User: How can a minibinder grip a site that combines a strand's backbone hydrogen-bonding groups, a greasy helix face and scattered charges? The target is a DUF1659 domain-containing protein from Clostridiaceae.

Target sequence: MAAMENKIGSSLILRKVVSTTLEGKEVCKTQRFSKVKITATAQDIFDIAEAMSALIVYPVKEILKEDTSTVING

Starting binder: DEEEEEELERLLARALGLERIGNLSDEELDELVRRLRRGMGRVFEDAPEKRFKNASELLALFDDGEDSVVPAYAILDIIDVIESELRRRRRRR

Predicted complex (target, then binder):
């Protein structure tokens, strides 16, 4: 029998640059929006993330989709 | 009242990092509302019924740690902030 995974949830994450350390490294913070449809397309996710990023004072460095899956041995 | 609602809306914009609204044109704000409404329906599973009406409740979601979890219904509050700004601009004419 082989292990299997089943996607059970997704989140949208905006990673934004909020400051820089004294050493010059970027400090990033995230805003996580949970309960993204597991069937949402990348284009739909990008579109709403871009709309939100246009309003955010801090530059949005990355738009991330995070999936959660169960892993079972079937 | 209206003055308290305006202050809450500004506080929400700061808490969500949405301070650019004042710098956008009416047309840009209208387009953003359309995009946010479409995205809300297409991307998120739950249609939240509760909107933030209390600054303390909203600020508790953005406890000043490393990262934040923002509930999807905050998108509806973002739309309300934009639409309130559009209404304010119309009243000033």
């Amino acid at each position: 029998m082989a292990a299997m995974e089943n996607k059970i949830g997704s989140s949208l994450i905006l990673r934004k640059v909020v400051s820089t350390t004294l050493e010059g490294k970027e400090v990033c913070k995230t805003q996580r929006f949970s309960k993204v449809k597991i069937t949402a397309t990348a284009q739909d996710i990008f579109d709403i993330a871009e709309a939100m990023s246009a309003l955010i004072v801090y530059p949005v460095k990355e738009i991330l989709k995070e999936d959660t899956s169960t892993v079972i041995n079937g | 009242d209206e003055e308290e609602e305006e202050e809450l809306e500004r506080l929400l914009a700061r808490a969500l990092g949405l301070e650019r609204i004042g710098n956008l044109s009416d047309e840009e704000l209208d387009e953003l509302v359309r995009r946010l409404r479409r995205g809300m329906g297409r991307v998120f599973e739950d249609a939240p019924e509760k909107r933030f009406k209390n600054a303390s409740e909203l600020l508790a979601l953005f406890d000043d740690g490393e990262d934040s979890v923002v509930p999807a219904y905050a998108i509806l509050d973002i739309i309300d902030v934009i639409e309130s700004e559009l209404r304010r601009r119309r009243r000033r004419r």

Reply: It needs polar partners for the backbone and well-fitted nonpolar side chains for the helix. All structures and binding effects here come from prediction, not laboratory testing. Each variant changes the binder and is compared with the template, the best design so far.

User: What about D46P and E66D, both in loops? D46 has no lasting target contact, while E66 forms a salt bridge with target K29.

Reply: The variant ranks about the same, so the template stays. P46 makes no lasting contact either, and the shorter D66 rests against K29 without the bridge, suggesting that this charge pair matters little.

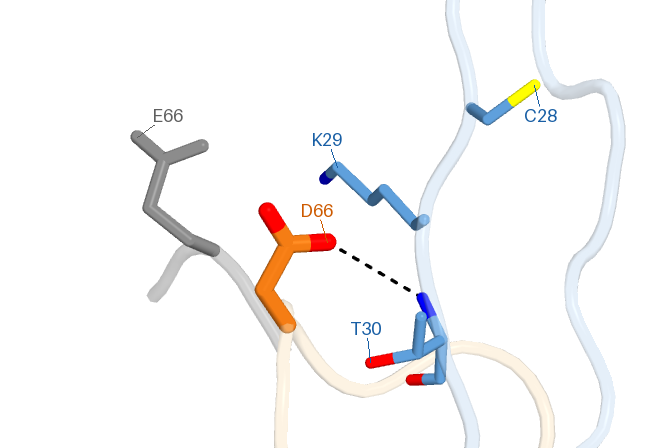
E66D near target C28, K29 and T30, with the old side chain gray, the new one orange and target residues blue. Only one of the repeated predictions is pictured each time, with dashes for its possible hydrogen bonds; a bond that most other predictions lack is treated as absent in the text.

User: And I21V with F44M? Helical I21 grazes target L55, and loop residue F44 sits against target F33, V36 and I48.

Reply: This is expected to be a stronger binder and becomes the template. V21 still grazes L55, and M44 only brushes target K35 and K37, but binder V70 and A72 gain backbone hydrogen bonds to target S34. Removing the ring may let the strands pair further, though neither change is isolated.

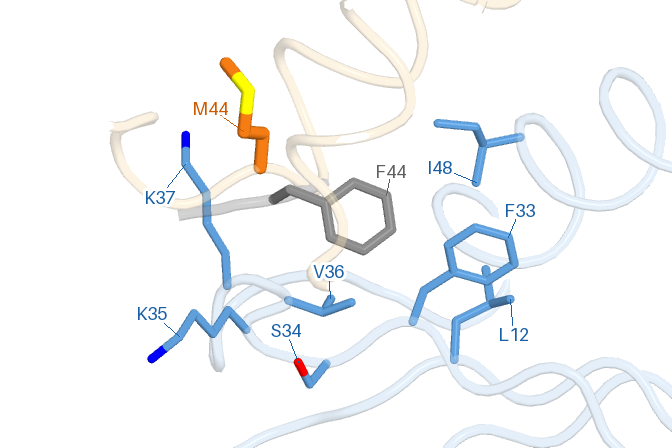
F44M beside target F33, V36, K37 and I48.

User: What of helix changes L32Y and R42E? L32 contacts target A51 and L55, and R42 leans on target D44.

Reply: The ranking holds steady, and neither is kept. Y32 also reaches target A54, while E42 puts like charges together at D44. Both may be tolerated, or their effects may cancel.

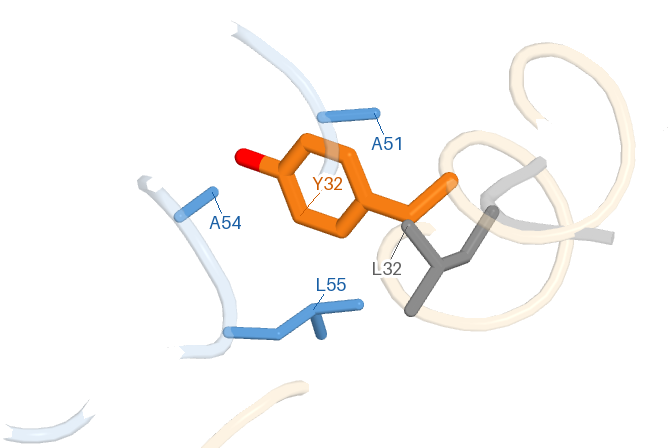
L32Y with target A51, A54 and L55.

User: How about L36P and Y73H, both in helices? L36 rests on target A51, and Y73 skims target K35.

Reply: That ranks far worse, with no reliable bound arrangement. Proline lacks the backbone NH a helix needs, making L36P the likelier cause.

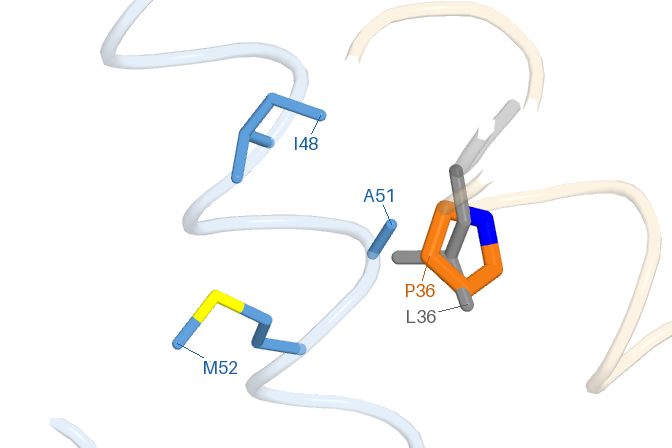
L36P near target I48, A51 and M52.

User: What if R42E comes with D63E? R42 lies against target D44, and loop residue D63 has no regular partner.

Reply: It ranks level with the template, which stays. E63 reaches target V57, and E42 again sits by D44, so a positive charge there looks dispensable.

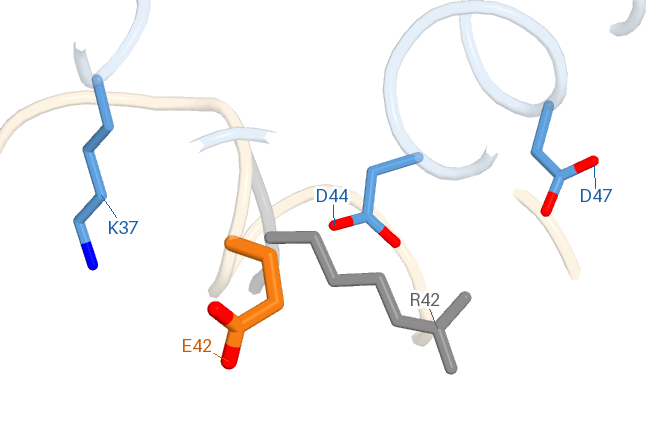
R42E with target K37, D44 and D47.

User: And R42M, at that same contact with target D44, plus D64E at an unengaged loop position?

Reply: No real difference is predicted, and neither is adopted. M42 keeps the D44 contact, and the backbone of E64 hydrogen-bonds to target K16. Position 42 seems to accept long side chains regardless of charge.

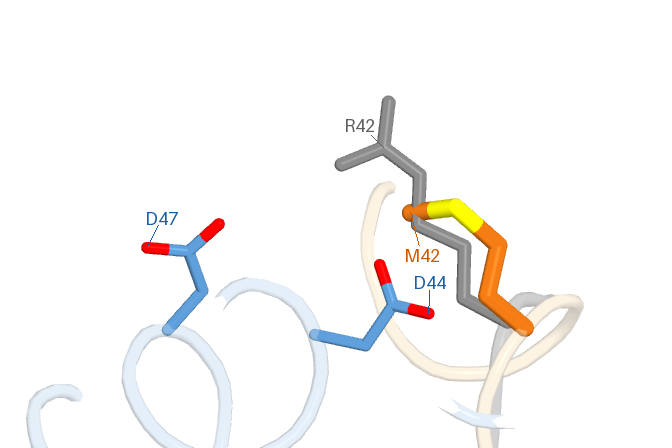
R42M beside target D44 and D47.

User: What about L59I and D67R? Helical L59 doesn't engage the target, and strand residue D67 lightly touches target T30.

Reply: A weaker binder is expected. Neither new residue holds a target contact. Arginine may be unwelcome near target K29, or branched isoleucine may strain its helix.

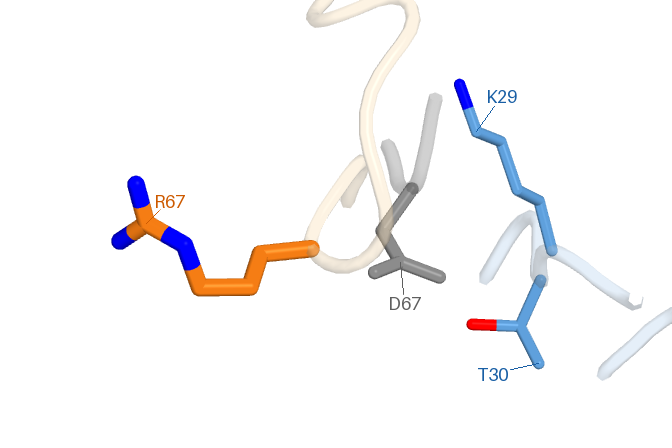
D67R near target K29 and T30.

User: How do E45Q and P71A fare? Loop residue E45 bonds to target K35 backbone to backbone and contacts V36 and K37. Strand residue P71 brushes target F33, S34 and K35.

Reply: They rank far worse. Q45 keeps the backbone bond, and A71 contacts F33 and bonds to S34, but binder V69 replaces S68 in pairing with target R32. Proline may have held the strand in register, and losing the acid near two lysines could also cost.

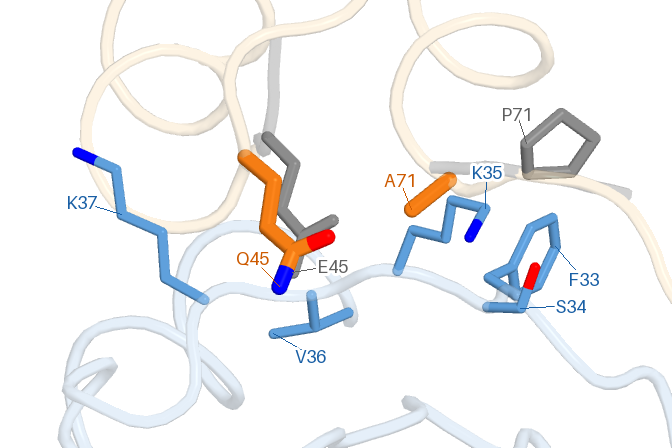
E45Q and P71A along target F33 to K37.

User: And L36A with E66D? L36 sits on target A51, while E66 now only skims target K29 and T30.

Reply: This variant is expected to be a far weaker binder. A36 only grazes target I48 and A51, D66 grazes K29, and binder L32 loses target L55. Since E66D seemed harmless earlier, the loss of leucine's bulk probably loosens the packing between helices.

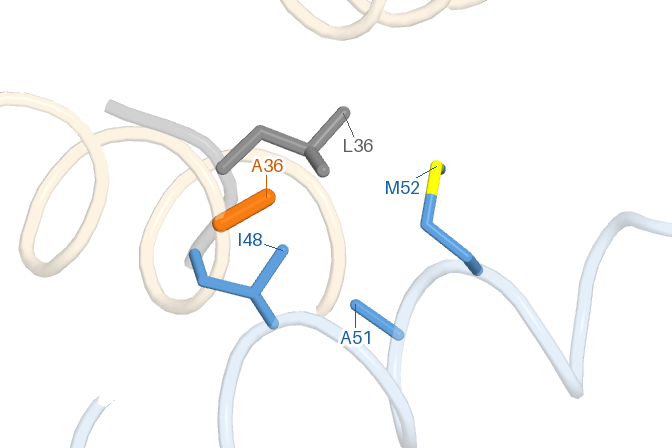
L36A facing target I48, A51 and M52.

User: What happens with P71E and A72K? P71 lightly meets target F33 to K35, and A72, starting a helix, shares a backbone bond with target S34.

Reply: The pair ranks far worse. E71 just brushes target R32 and F33, and K72 comes away from the target. Long, charged side chains may fit poorly at this strand-to-helix junction.

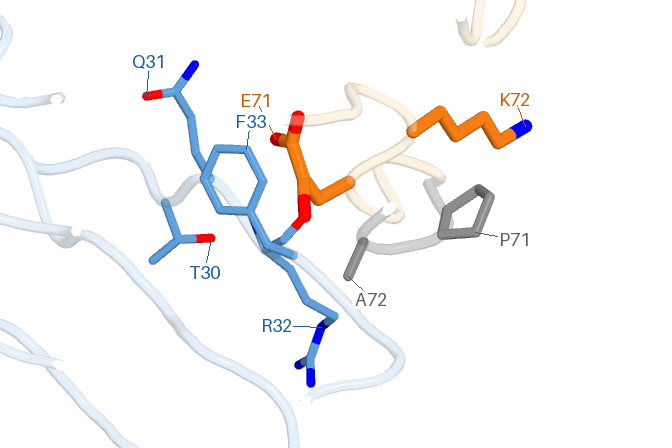
P71E and A72K near target T30 to F33, with the old binder laid onto the new pose.

User: What of E31R and V70G? Helical E31 has no target partner. Strand residue V70 contacts target F33 and pairs with the R32 and S34 backbone.

Reply: Predicted binding is far weaker. R31 finds no partner, G70 only skims target T30, and the pairing with R32 and S34 disappears. Flexible glycine, with no side chain to cover F33, probably destabilizes the strand.

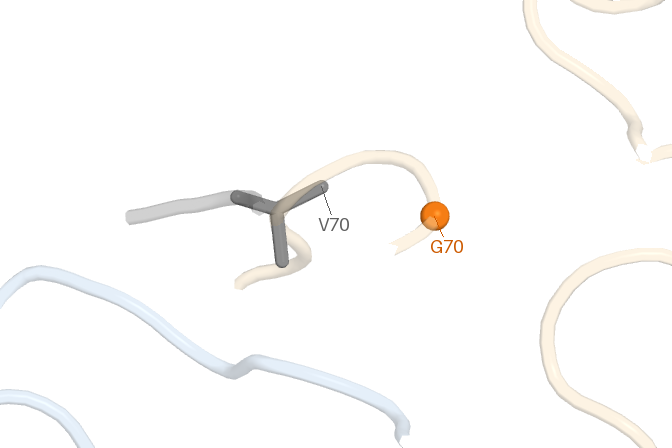
V70G with the old binder laid onto the new pose and no target residue close enough to draw.

User: How about L36R and R42Y, which replace residues contacting target A51 and D44, respectively?

Reply: The variant ranks far worse and cannot be placed dependably on the target. Position 42 has tolerated other changes, so the likelier problem is arginine's charge against a nonpolar patch.

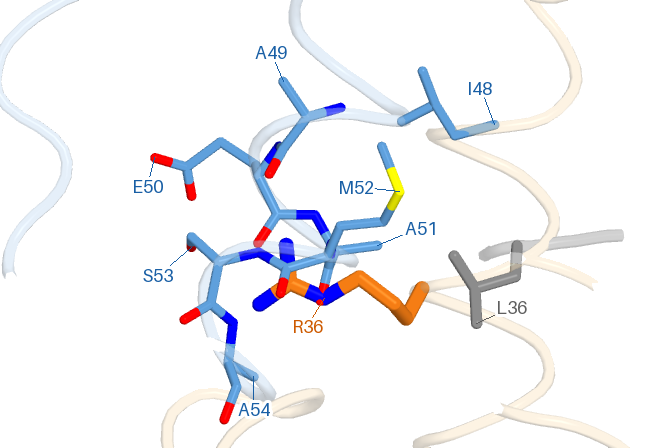
L36R near target I48, A51 and M52, with the variant laid onto the earlier design's pose.

User: And L36V with E45K? L36 meets target A51, and E45 runs along target K35 to K37.

Reply: A far weaker binder is expected, and its placement is uncertain. Valine is shorter and less suited to helices, while K45 would bring positive charge toward two target lysines. Either could be responsible.

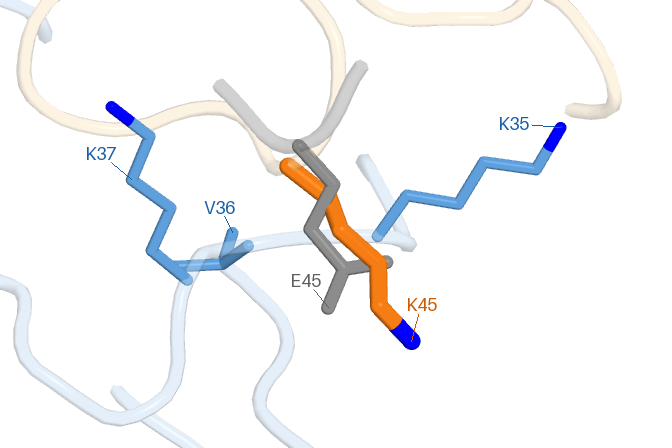
E45K by target K35, V36 and K37.

User: What about E66M and V70T? E66 skims target K29 and T30, and V70 covers target F33 while pairing with R32 and S34.

Reply: It ranks worse. M66 grazes T30, while T70 keeps valine's contacts and adds a hydrogen bond to target Q31. A hydroxyl may suit the F33 surface less than a methyl does, though E66M could contribute.

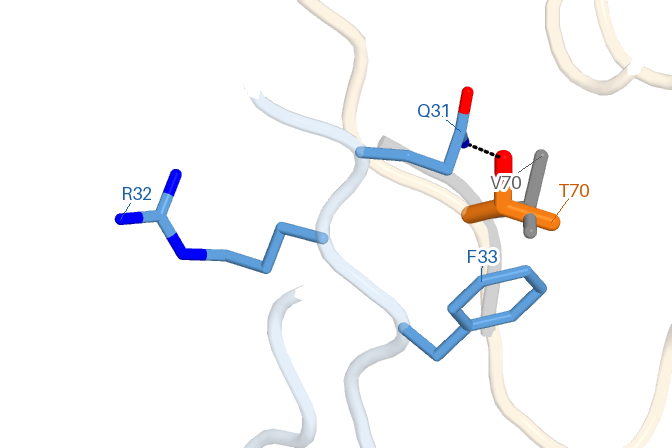
V70T with target Q31, R32 and F33.

User: How do M44E and I75M do? M44 brushes target K35 and K37, and helical I75 nestles against target F33, I48 and M52.

Reply: Together they are expected to weaken binding. Both new residues keep those contacts, but binder E45 loses its backbone bond to K35. A charge at 44 may disturb the loop, though I75M cannot be cleared.

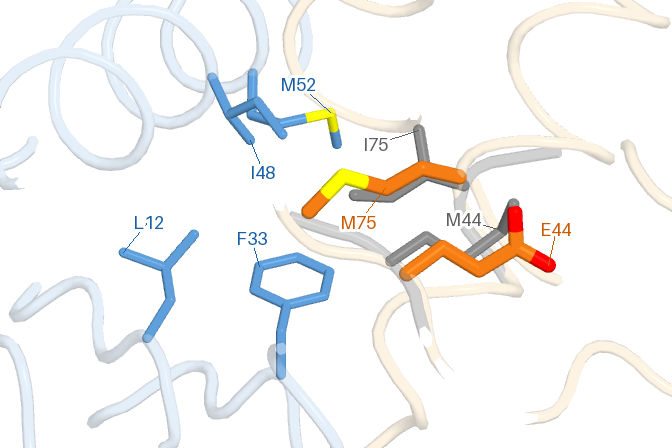
I75M and M44E near target L12, F33, I48 and M52.

User: And L59D with S68I? L59 has no lasting target contact. Strand residue S68 hydrogen-bonds to target Q31 and pairs with the R32 backbone.

Reply: This ranks better and becomes the template. D59 stays off the target, I68 lies against Q31 while keeping the R32 pairing, and binder L16 gains target F33. Isoleucine favors strands and buries more surface, which may help, but the credit cannot be divided.

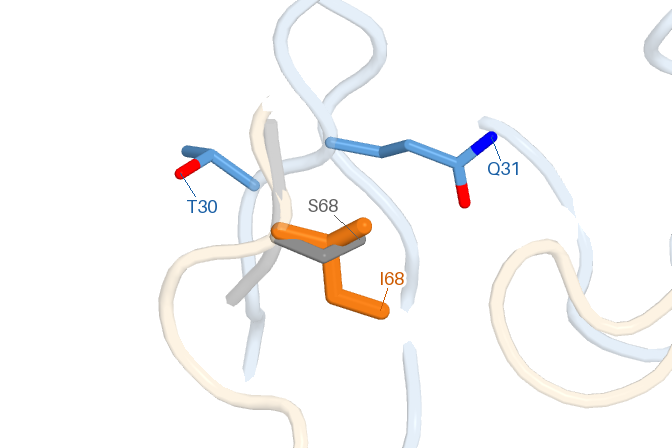
S68I beside target T30 and Q31.

User: What about L18W and A72N? Helical L18 grazes target L55 and I56, while A72 bonds to the target S34 backbone and contacts V36.

Reply: The expected result is a far weaker binder. W18 merely grazes L55, N72 loses the S34 bond, and binder L16 leaves target Q31 and F33. As with lysine, a larger residue at 72 may not fit, though tryptophan could also interfere.

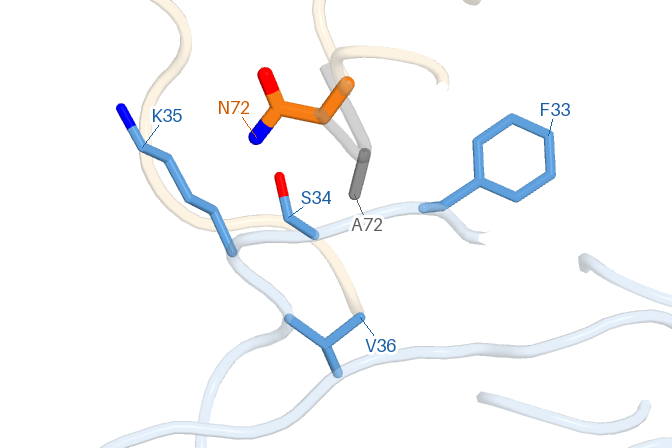
A72N near target F33, S34, K35 and V36.

User: And the reversions M44F and D59L? M44 lightly touches target K35 and K37, and D59 has no target partner.

Reply: They rank far worse. L59 stays unengaged and F44 regains target F33, V36 and I48, but binder A72 loses S34 and V36. The ring may again obstruct strand pairing, although position 59 could matter in ways the contacts don't explain.

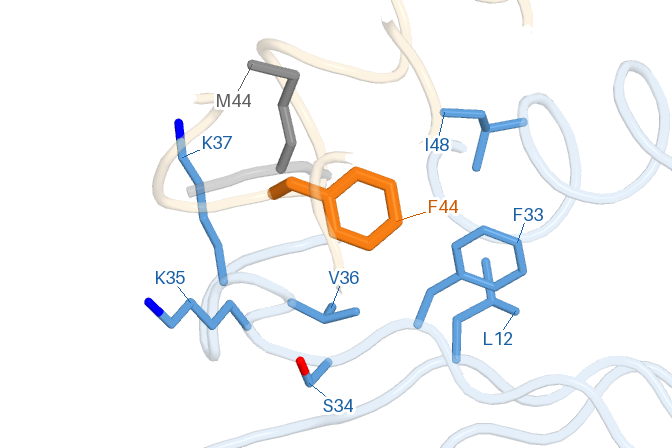
M44F with target F33, V36, K37 and I48.

User: Which design is best overall?

Reply: The one carrying I21V, F44M, L59D and S68I. It ranks far better than the start, and its interface is predicted with confidence.

Final binder: DEEEEEELERLLARALGLERVGNLSDEELDELVRRLRRGMGRVMEDAPEKRFKNASELDALFDDGEDIVVPAYAILDIIDVIESELRRRRRRR

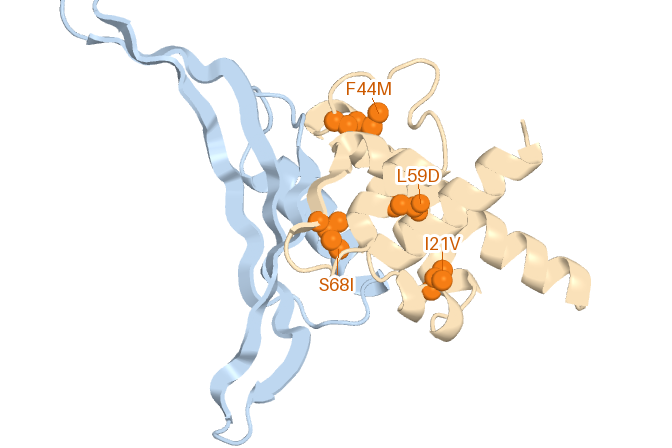
The final complex, with the target pale blue, the binder pale orange and side chains that differ from the start as orange spheres.

User: So what does this target want from a binder?

Reply: The predictions favor backbone pairing supported by nonpolar packing. Binder I68, V70 and A72 pair with target R32 and S34, while V43 and E45 pair with target K37 and K35. Branched nonpolar side chains appear best at 68 and 70, followed by proline at 71 and a small residue at 72, with methionine at 44 and an acid at 45.

Against the target helix, the favored design places leucine at 36 on A51, L32 on A51, A54 and L55, and isoleucines at 75, 78 and 82 on I48, M52 and L55. Charge at binder position 42 seems to matter little.

Since changes came in pairs, single positions remain inferences. The predictions argue against replacing L36 or P71, enlarging A72, putting glycine or threonine at 70, and placing a ring or an acid at 44.